# Fitting an antibody to the helical face of a DUF2007 protein

The surface this antibody covers is mostly helical. One stretch mixes leucines and an isoleucine with acidic glutamates, and beside it lie a tyrosine, an aspartate and the end of the chain. It belongs to a DUF2007 domain-containing protein from Paludibacter sp. 47-17.

Target sequence: MDDKLVKLKTYERMEEALLDQGILAENNIQCSIQNSVSAEILPMLYELDEGIALLVFEQDENKAREILKDYHQADITP

The binder is an antibody Fv, made of a heavy and a light variable domain.

Starting design: VH: EVQLQQSGTVLARPGTSVKMSCKASGYTFTNRFIHWVKQRPGQGLEWIGSINPKTGILNYKQKFKGKAKLTAVTSASTAYMEVNSLTNEDSAVYYCTRLNRLLVLDYWGQGTLVTVSA VL: DIQMTQTTSSLSASLGDRVTIGCRASQDILFLLNWYQQKPDGAVRLLIYYADKLASGVPSRFSGSGSGTHFSLTISNLEQEDIGTYFCHQTLNVSRTFGSGTKLEIK

Residues are numbered sequentially along each chain, and those marked heavy or light belong to the binder. Each variant is built on the baseline, the best design so far, and compared with it. All structures and binding outcomes here come from computational prediction, not from measurement.

## 1. What does heavy Arg101Lys/Leu103Ile do?

Prediction: It scores far below the baseline.

Both positions sit in CDR-H3. Heavy Arg101 forms a salt bridge with target Asp75 and a backbone hydrogen bond to Tyr71, while heavy Leu103 rests against target Leu19, Gly22 and Ile23. The changes preserve charge and hydrophobicity, yet the variant cannot be placed reliably, suggesting that shape matters at one or both sites.

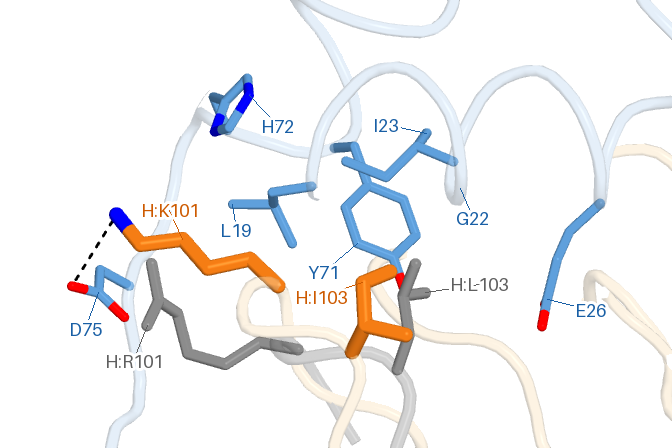
Heavy Arg101Lys/Leu103Ile near target Leu19, Ile23, Tyr71 and Asp75, with old side chains gray, new ones orange and target residues blue. Throughout, dashed lines are the polar contacts of just the one model drawn; only those that persist from model to model count as bonds in the text.

## 2. How does heavy Arg32His/Arg101Pro fare?

Prediction: It comes out far behind.

Heavy Arg32, in CDR-H1, hydrogen-bonds to the backbone of target Thr77. Histidine has less reach, and proline cannot replace the charge facing target Asp75. Either loss could matter, but no dependable pose emerges to separate them.

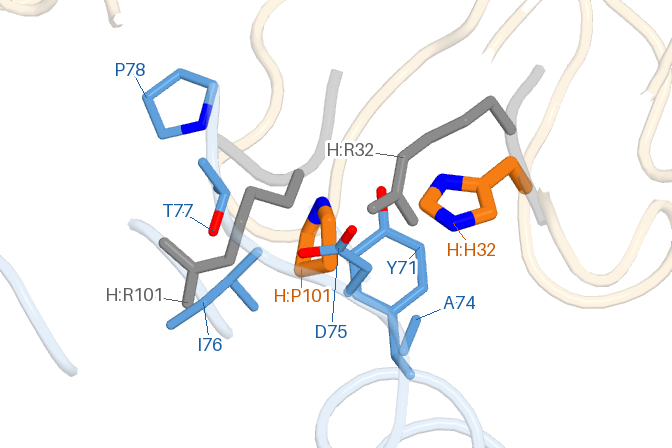
Heavy Arg32His/Arg101Pro beside target Tyr71, Asp75 and Thr77.

## 3. What about heavy Arg32Ser/Leu103Ala?

Prediction: Predicted binding is much weaker.

Both side chains shrink. Serine probably cannot reach target Thr77, and alanine would cover little of the patch around Leu19 and Ile23. This is inference, since the variant's placement is uncertain.

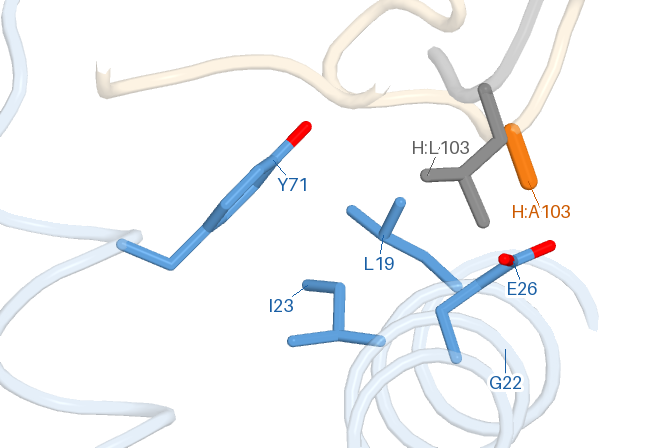
Heavy Leu103Ala with target Leu19, Gly22 and Ile23.

## 4. Where does heavy Arg98Leu/Leu103Lys land?

Prediction: The pair scores far below the baseline.

Heavy Arg98, in CDR-H3, hydrogen-bonds to the backbone of target Pro78, which a leucine side chain cannot do. Heavy Lys103 would bring a charge onto a hydrophobic patch. Both are plausible costs, though there is no trustworthy pose to check.

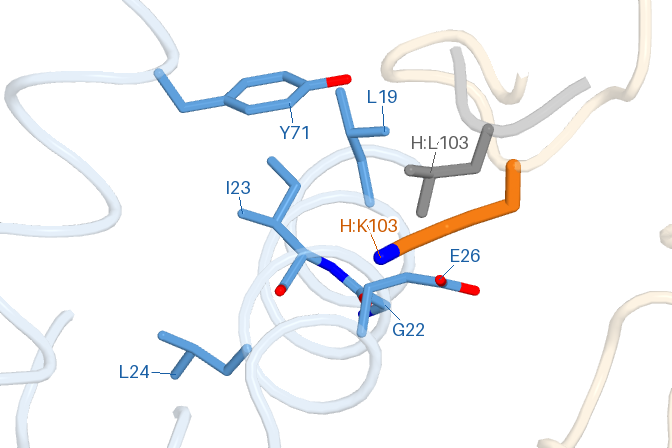
Heavy Leu103Lys, laid onto the earlier design's pose, near target Leu19, Gly22 and Ile23.

## 5. What happens with heavy Tyr27Phe/Leu99Phe?

Prediction: This variant falls far behind, leaving the starting design as the baseline.

Heavy Tyr27 in CDR-H1 only grazes target Pro78, whereas heavy Leu99 in CDR-H3 lies against target Glu26. A ring may be too bulky for the latter site, but the lost tyrosine hydroxyl cannot be ruled out, and the new contacts are unresolved.

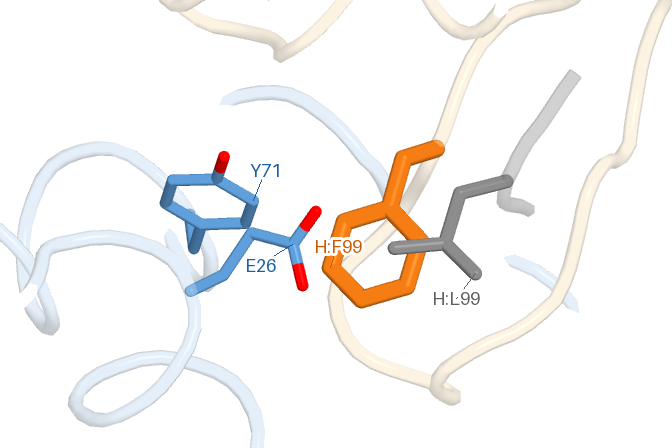
Heavy Leu99Phe near target Glu26 and Tyr71.

## 6. What comes of heavy Arg101Lys/light Lys53Arg?

Prediction: It scores above the baseline, and both changes carry forward.

Light Lys53 in CDR-L2 has no stable contact, but the longer arginine forms a salt bridge with target Glu15. Heavy Lys101 keeps the backbone bond to target Tyr71 and still touches Asp75, here without a salt bridge. The new light-chain bridge may explain the gain, though it is not tested alone. Lysine's acceptance here also points suspicion at heavy Leu103Ile in variant 1.

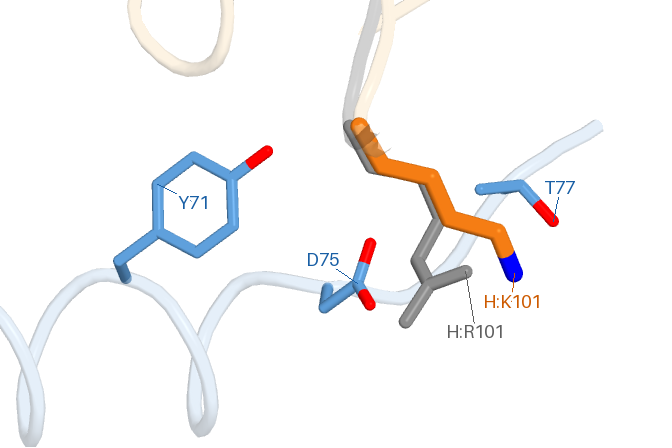
Heavy Arg101Lys with target Tyr71, Asp75 and Thr77.

## 7. How does heavy Asn52Lys compare?

Prediction: Predicted binding is much weaker.

Heavy Asn52 in CDR-H2 hydrogen-bonds to target Asn27, while lysine merely brushes it. A short amide that can both donate and accept hydrogen bonds seems to suit this partner better than a long, charged chain.

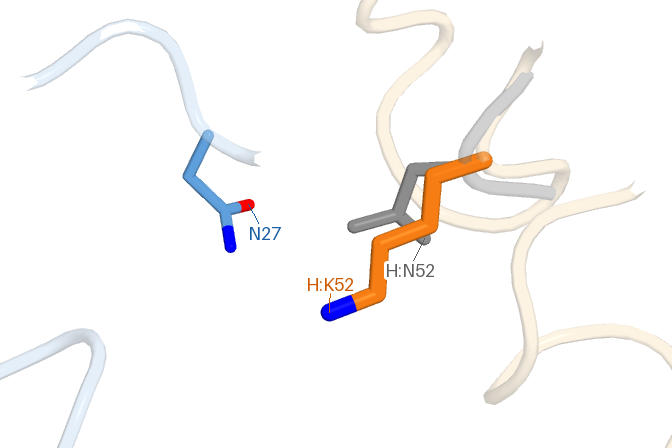
Heavy Asn52Lys beside target Asn27.

## 8. What does heavy Ser50Asn/Leu102Met do?

Prediction: It comes out far behind.

In CDR-H2, heavy Asn50 turns a faint contact with target Glu26 into a hydrogen bond. In CDR-H3, heavy Met102 skims target Leu19 and Tyr71 just as leucine does. These contacts do not explain the drop, and they show that an added hydrogen bond guarantees nothing.

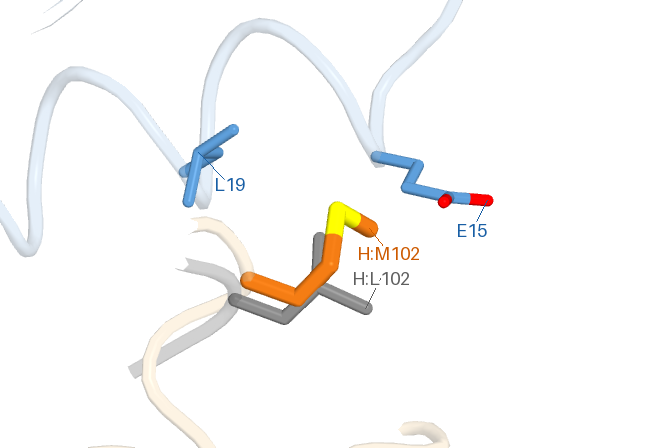
Heavy Leu102Met near target Glu15 and Leu19.

## 9. What about heavy Ile57Val/light Ser95Ile?

Prediction: It comes out ahead and becomes the baseline.

Heavy Val57 in CDR-H2 sits against target Asn27, as the larger isoleucine did. Light position 95, in CDR-L3, makes no lasting target contact with either side chain. The contacts leave the gain unexplained, and neither change can take sole credit.

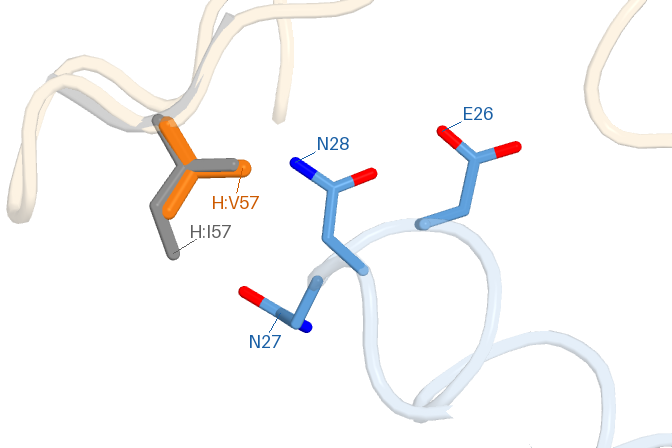
Heavy Ile57Val with target Glu26, Asn27 and Asn28.

## 10. Where does light Leu30Glu land?

Prediction: Predicted binding is stronger, and the change is kept.

This CDR-L1 position leans on target Leu18 before and after. Glutamate's methylene groups may preserve that contact while its charged tip faces water, but no new interaction accounts for the improvement.

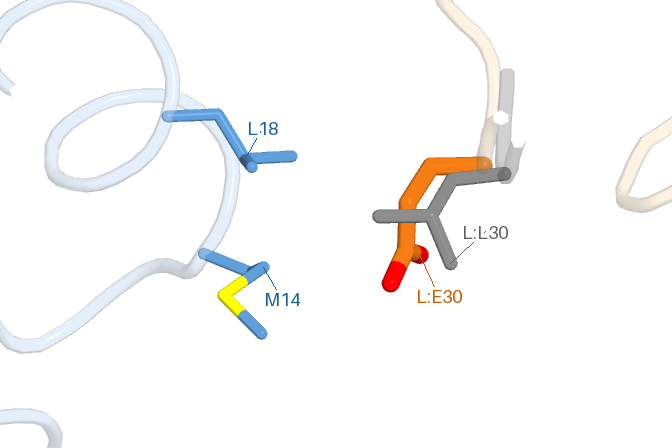
Light Leu30Glu beside target Met14 and Leu18.

## 11. How does heavy Leu102Pro fare?

Prediction: It scores below the baseline.

Proline turns a glancing CDR-H3 contact into close packing with target Leu19, Ile23 and Tyr71. Other contacts appear too, including a salt bridge from heavy Lys54 to target Asp70. However, light Arg53 loses target Glu15, light Leu32 loses target Leu18, and heavy Lys101 no longer rests on target Asp75. The rigid ring may shift the interface, giving up more than it gains.

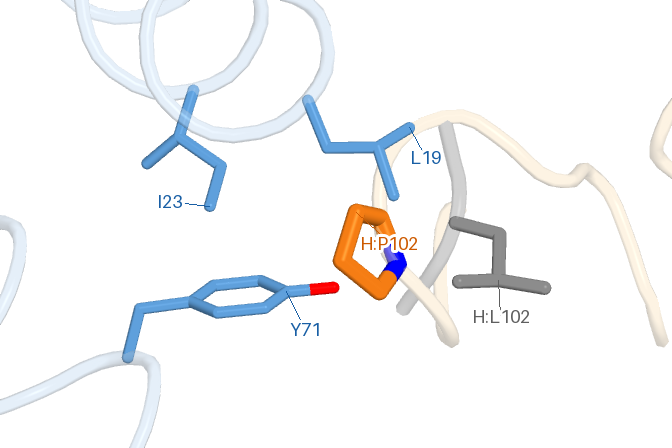
Heavy Leu102Pro with target Leu19, Ile23 and Tyr71.

## 12. What happens with light Leu92Tyr?

Prediction: It scores about level with the baseline and is not kept.

Light Leu92 in CDR-L3 grazes target Leu18 and Gln21, and tyrosine grazes only Leu18. With so little contact either way, this position appears peripheral.

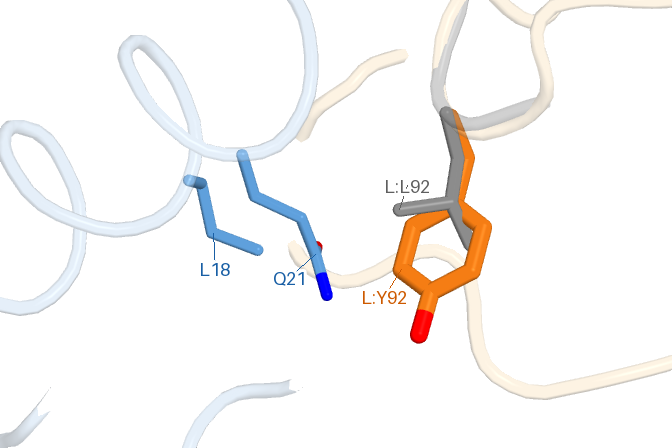
Light Leu92Tyr near target Leu18 and Gln21.

## 13. What comes of heavy Arg32His/Leu102Pro?

Prediction: The pair falls far behind.

Proline again settles against target Leu19, Ile23 and Tyr71, and light Leu32 and light Arg53 again lose their partners. Heavy His32 gives up the bond to target Thr77 for a faint touch on Ile76. Since proline alone costs less, losing the arginine appears to add its own penalty.

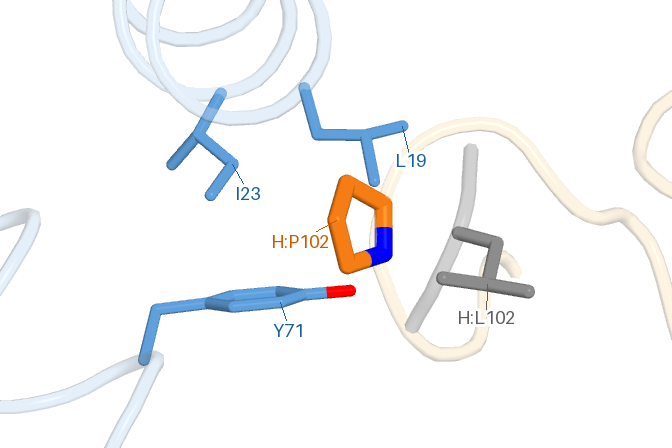
Heavy Leu102Pro in this variant, beside target Leu19, Ile23 and Tyr71.

## 14. How does heavy Arg32His/light Asp52Ser compare?

Prediction: Predicted binding is much weaker.

Heavy His32 loses the bond to target Thr77 and finds no steady replacement. Light position 52, in CDR-L2, has no regular target contact before or after. The missing arginine is again the likelier cause, although the light change could act indirectly.

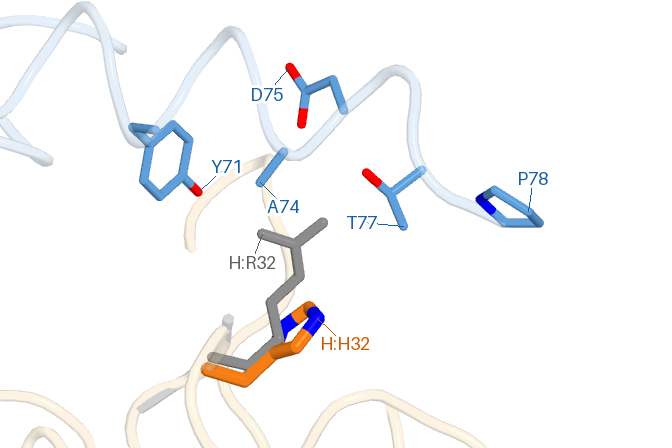
Heavy Arg32His near target Asp75, Thr77 and Pro78.

## 15. What does light Tyr50Phe do?

Prediction: It comes out behind.

Light Tyr50 in CDR-L2 lies against target Glu15, and removing its hydroxyl ends that contact. Heavy Lys101 also slips off target Asp75, while heavy Lys54 gains a salt bridge to target Asp70. The polar hydroxyl probably helps seat the ring beside the glutamate.

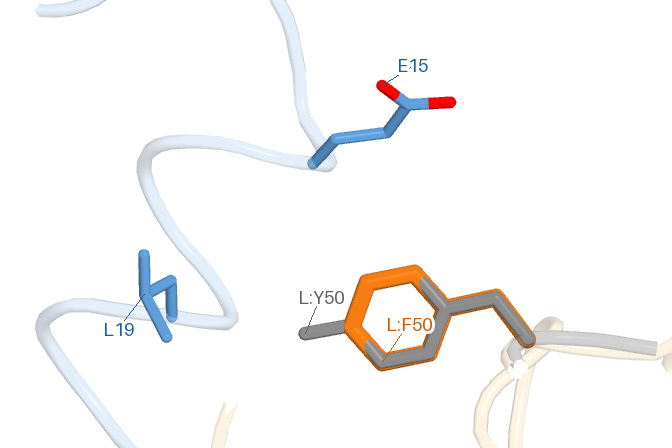
Light Tyr50Phe with target Glu15 and Leu19.

## 16. What about heavy Asn100Gly?

Prediction: Predicted binding is essentially unchanged, and the baseline stays.

This CDR-H3 residue bonds to target Tyr71 through its backbone. Glycine keeps that bond, which suggests the side chain contributes little.

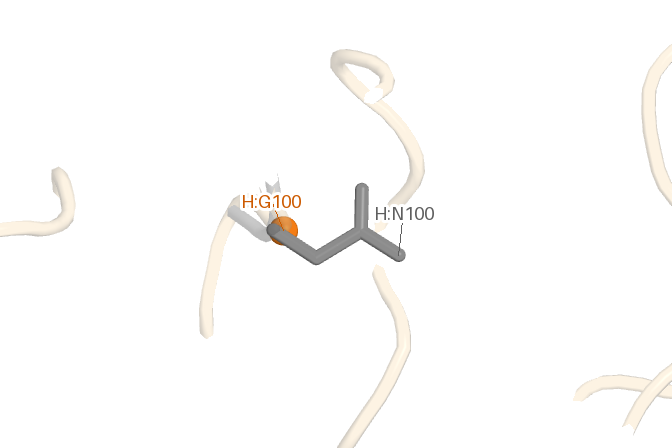
Heavy Asn100Gly, with no target residue close enough to draw.

## 17. Where does light Ala55Gln land?

Prediction: It roughly ties with the baseline and is not carried forward.

Neither alanine nor the longer glutamine engages the target from this CDR-L2 position, which seems to lie outside the interface.

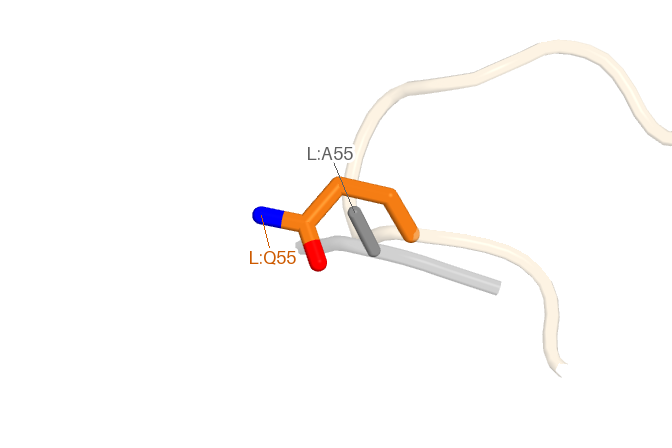
Light Ala55Gln, with no target residue near enough to show.

## 18. How does heavy Tyr27Leu/light Glu30Ser fare?

Prediction: It scores below the baseline.

Heavy Leu27 loses tyrosine's faint contact with target Pro78, and the short light Ser30 hardly reaches target Leu18. The hydrogen bond between heavy Asn52 and target Asn27 also disappears. Any of these losses could contribute.

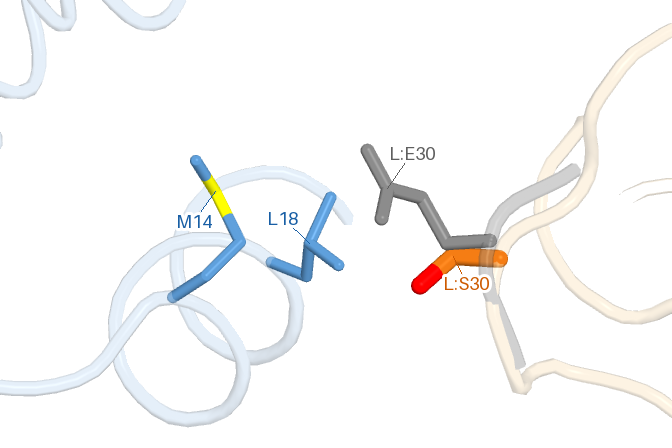
Light Glu30Ser beside target Met14 and Leu18.

## The resulting design

The best design is variant 10, which carries heavy Ile57Val/Arg101Lys and light Leu30Glu/Lys53Arg/Ser95Ile. It comes out far ahead of the start in the prediction, with moderate confidence in the interface. In its final model, heavy Lys101 does form a salt bridge with target Asp75.

Final design: VH: EVQLQQSGTVLARPGTSVKMSCKASGYTFTNRFIHWVKQRPGQGLEWIGSINPKTGVLNYKQKFKGKAKLTAVTSASTAYMEVNSLTNEDSAVYYCTRLNKLLVLDYWGQGTLVTVSA VL: DIQMTQTTSSLSASLGDRVTIGCRASQDIEFLLNWYQQKPDGAVRLLIYYADRLASGVPSRFSGSGSGTHFSLTISNLEQEDIGTYFCHQTLNVIRTFGSGTKLEIK

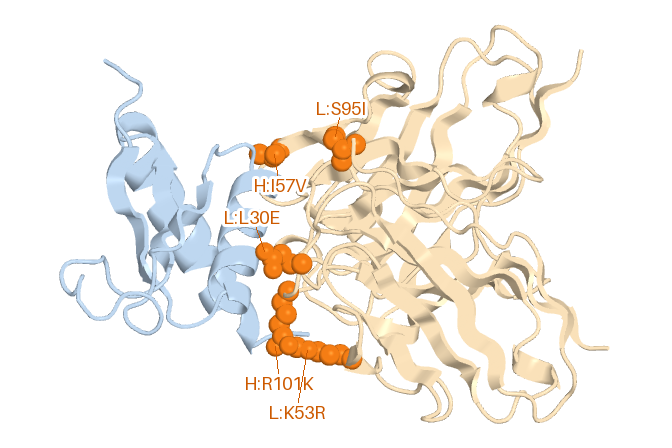
The whole final complex, with the target pale blue, the binder pale orange and side chains that differ from the start as orange spheres.

## What this target wants

The predictions favor a hydrophobic center surrounded by polar partners. Heavy Leu103 covers target Leu19, Gly22 and Ile23, and every variant replacing it falls far behind, though always alongside another change. Light Phe31 and light Leu32 cover target Leu18, joined by light position 30, where glutamate is preferred to leucine.

Around that center, the modelled interface matches acids with positive side chains: light Arg53 with target Glu15, light Arg96 with target Glu26, and heavy Lys101 with target Asp75. The predictions also favor the hydroxyl of light Tyr50, the small amide of heavy Asn52 facing target Asn27, and a long hydrogen-bond donor, heavy Arg32, reaching the target's tail. Heavy Arg98 bonds to that tail too, but is never changed alone.

They argue against lysine at heavy 52, histidine at heavy 32 and proline at heavy 102, where extra packing comes at the expense of existing contacts. Light 55, light 92 and heavy 100 each tolerate the one substitution tried, with no predicted gain.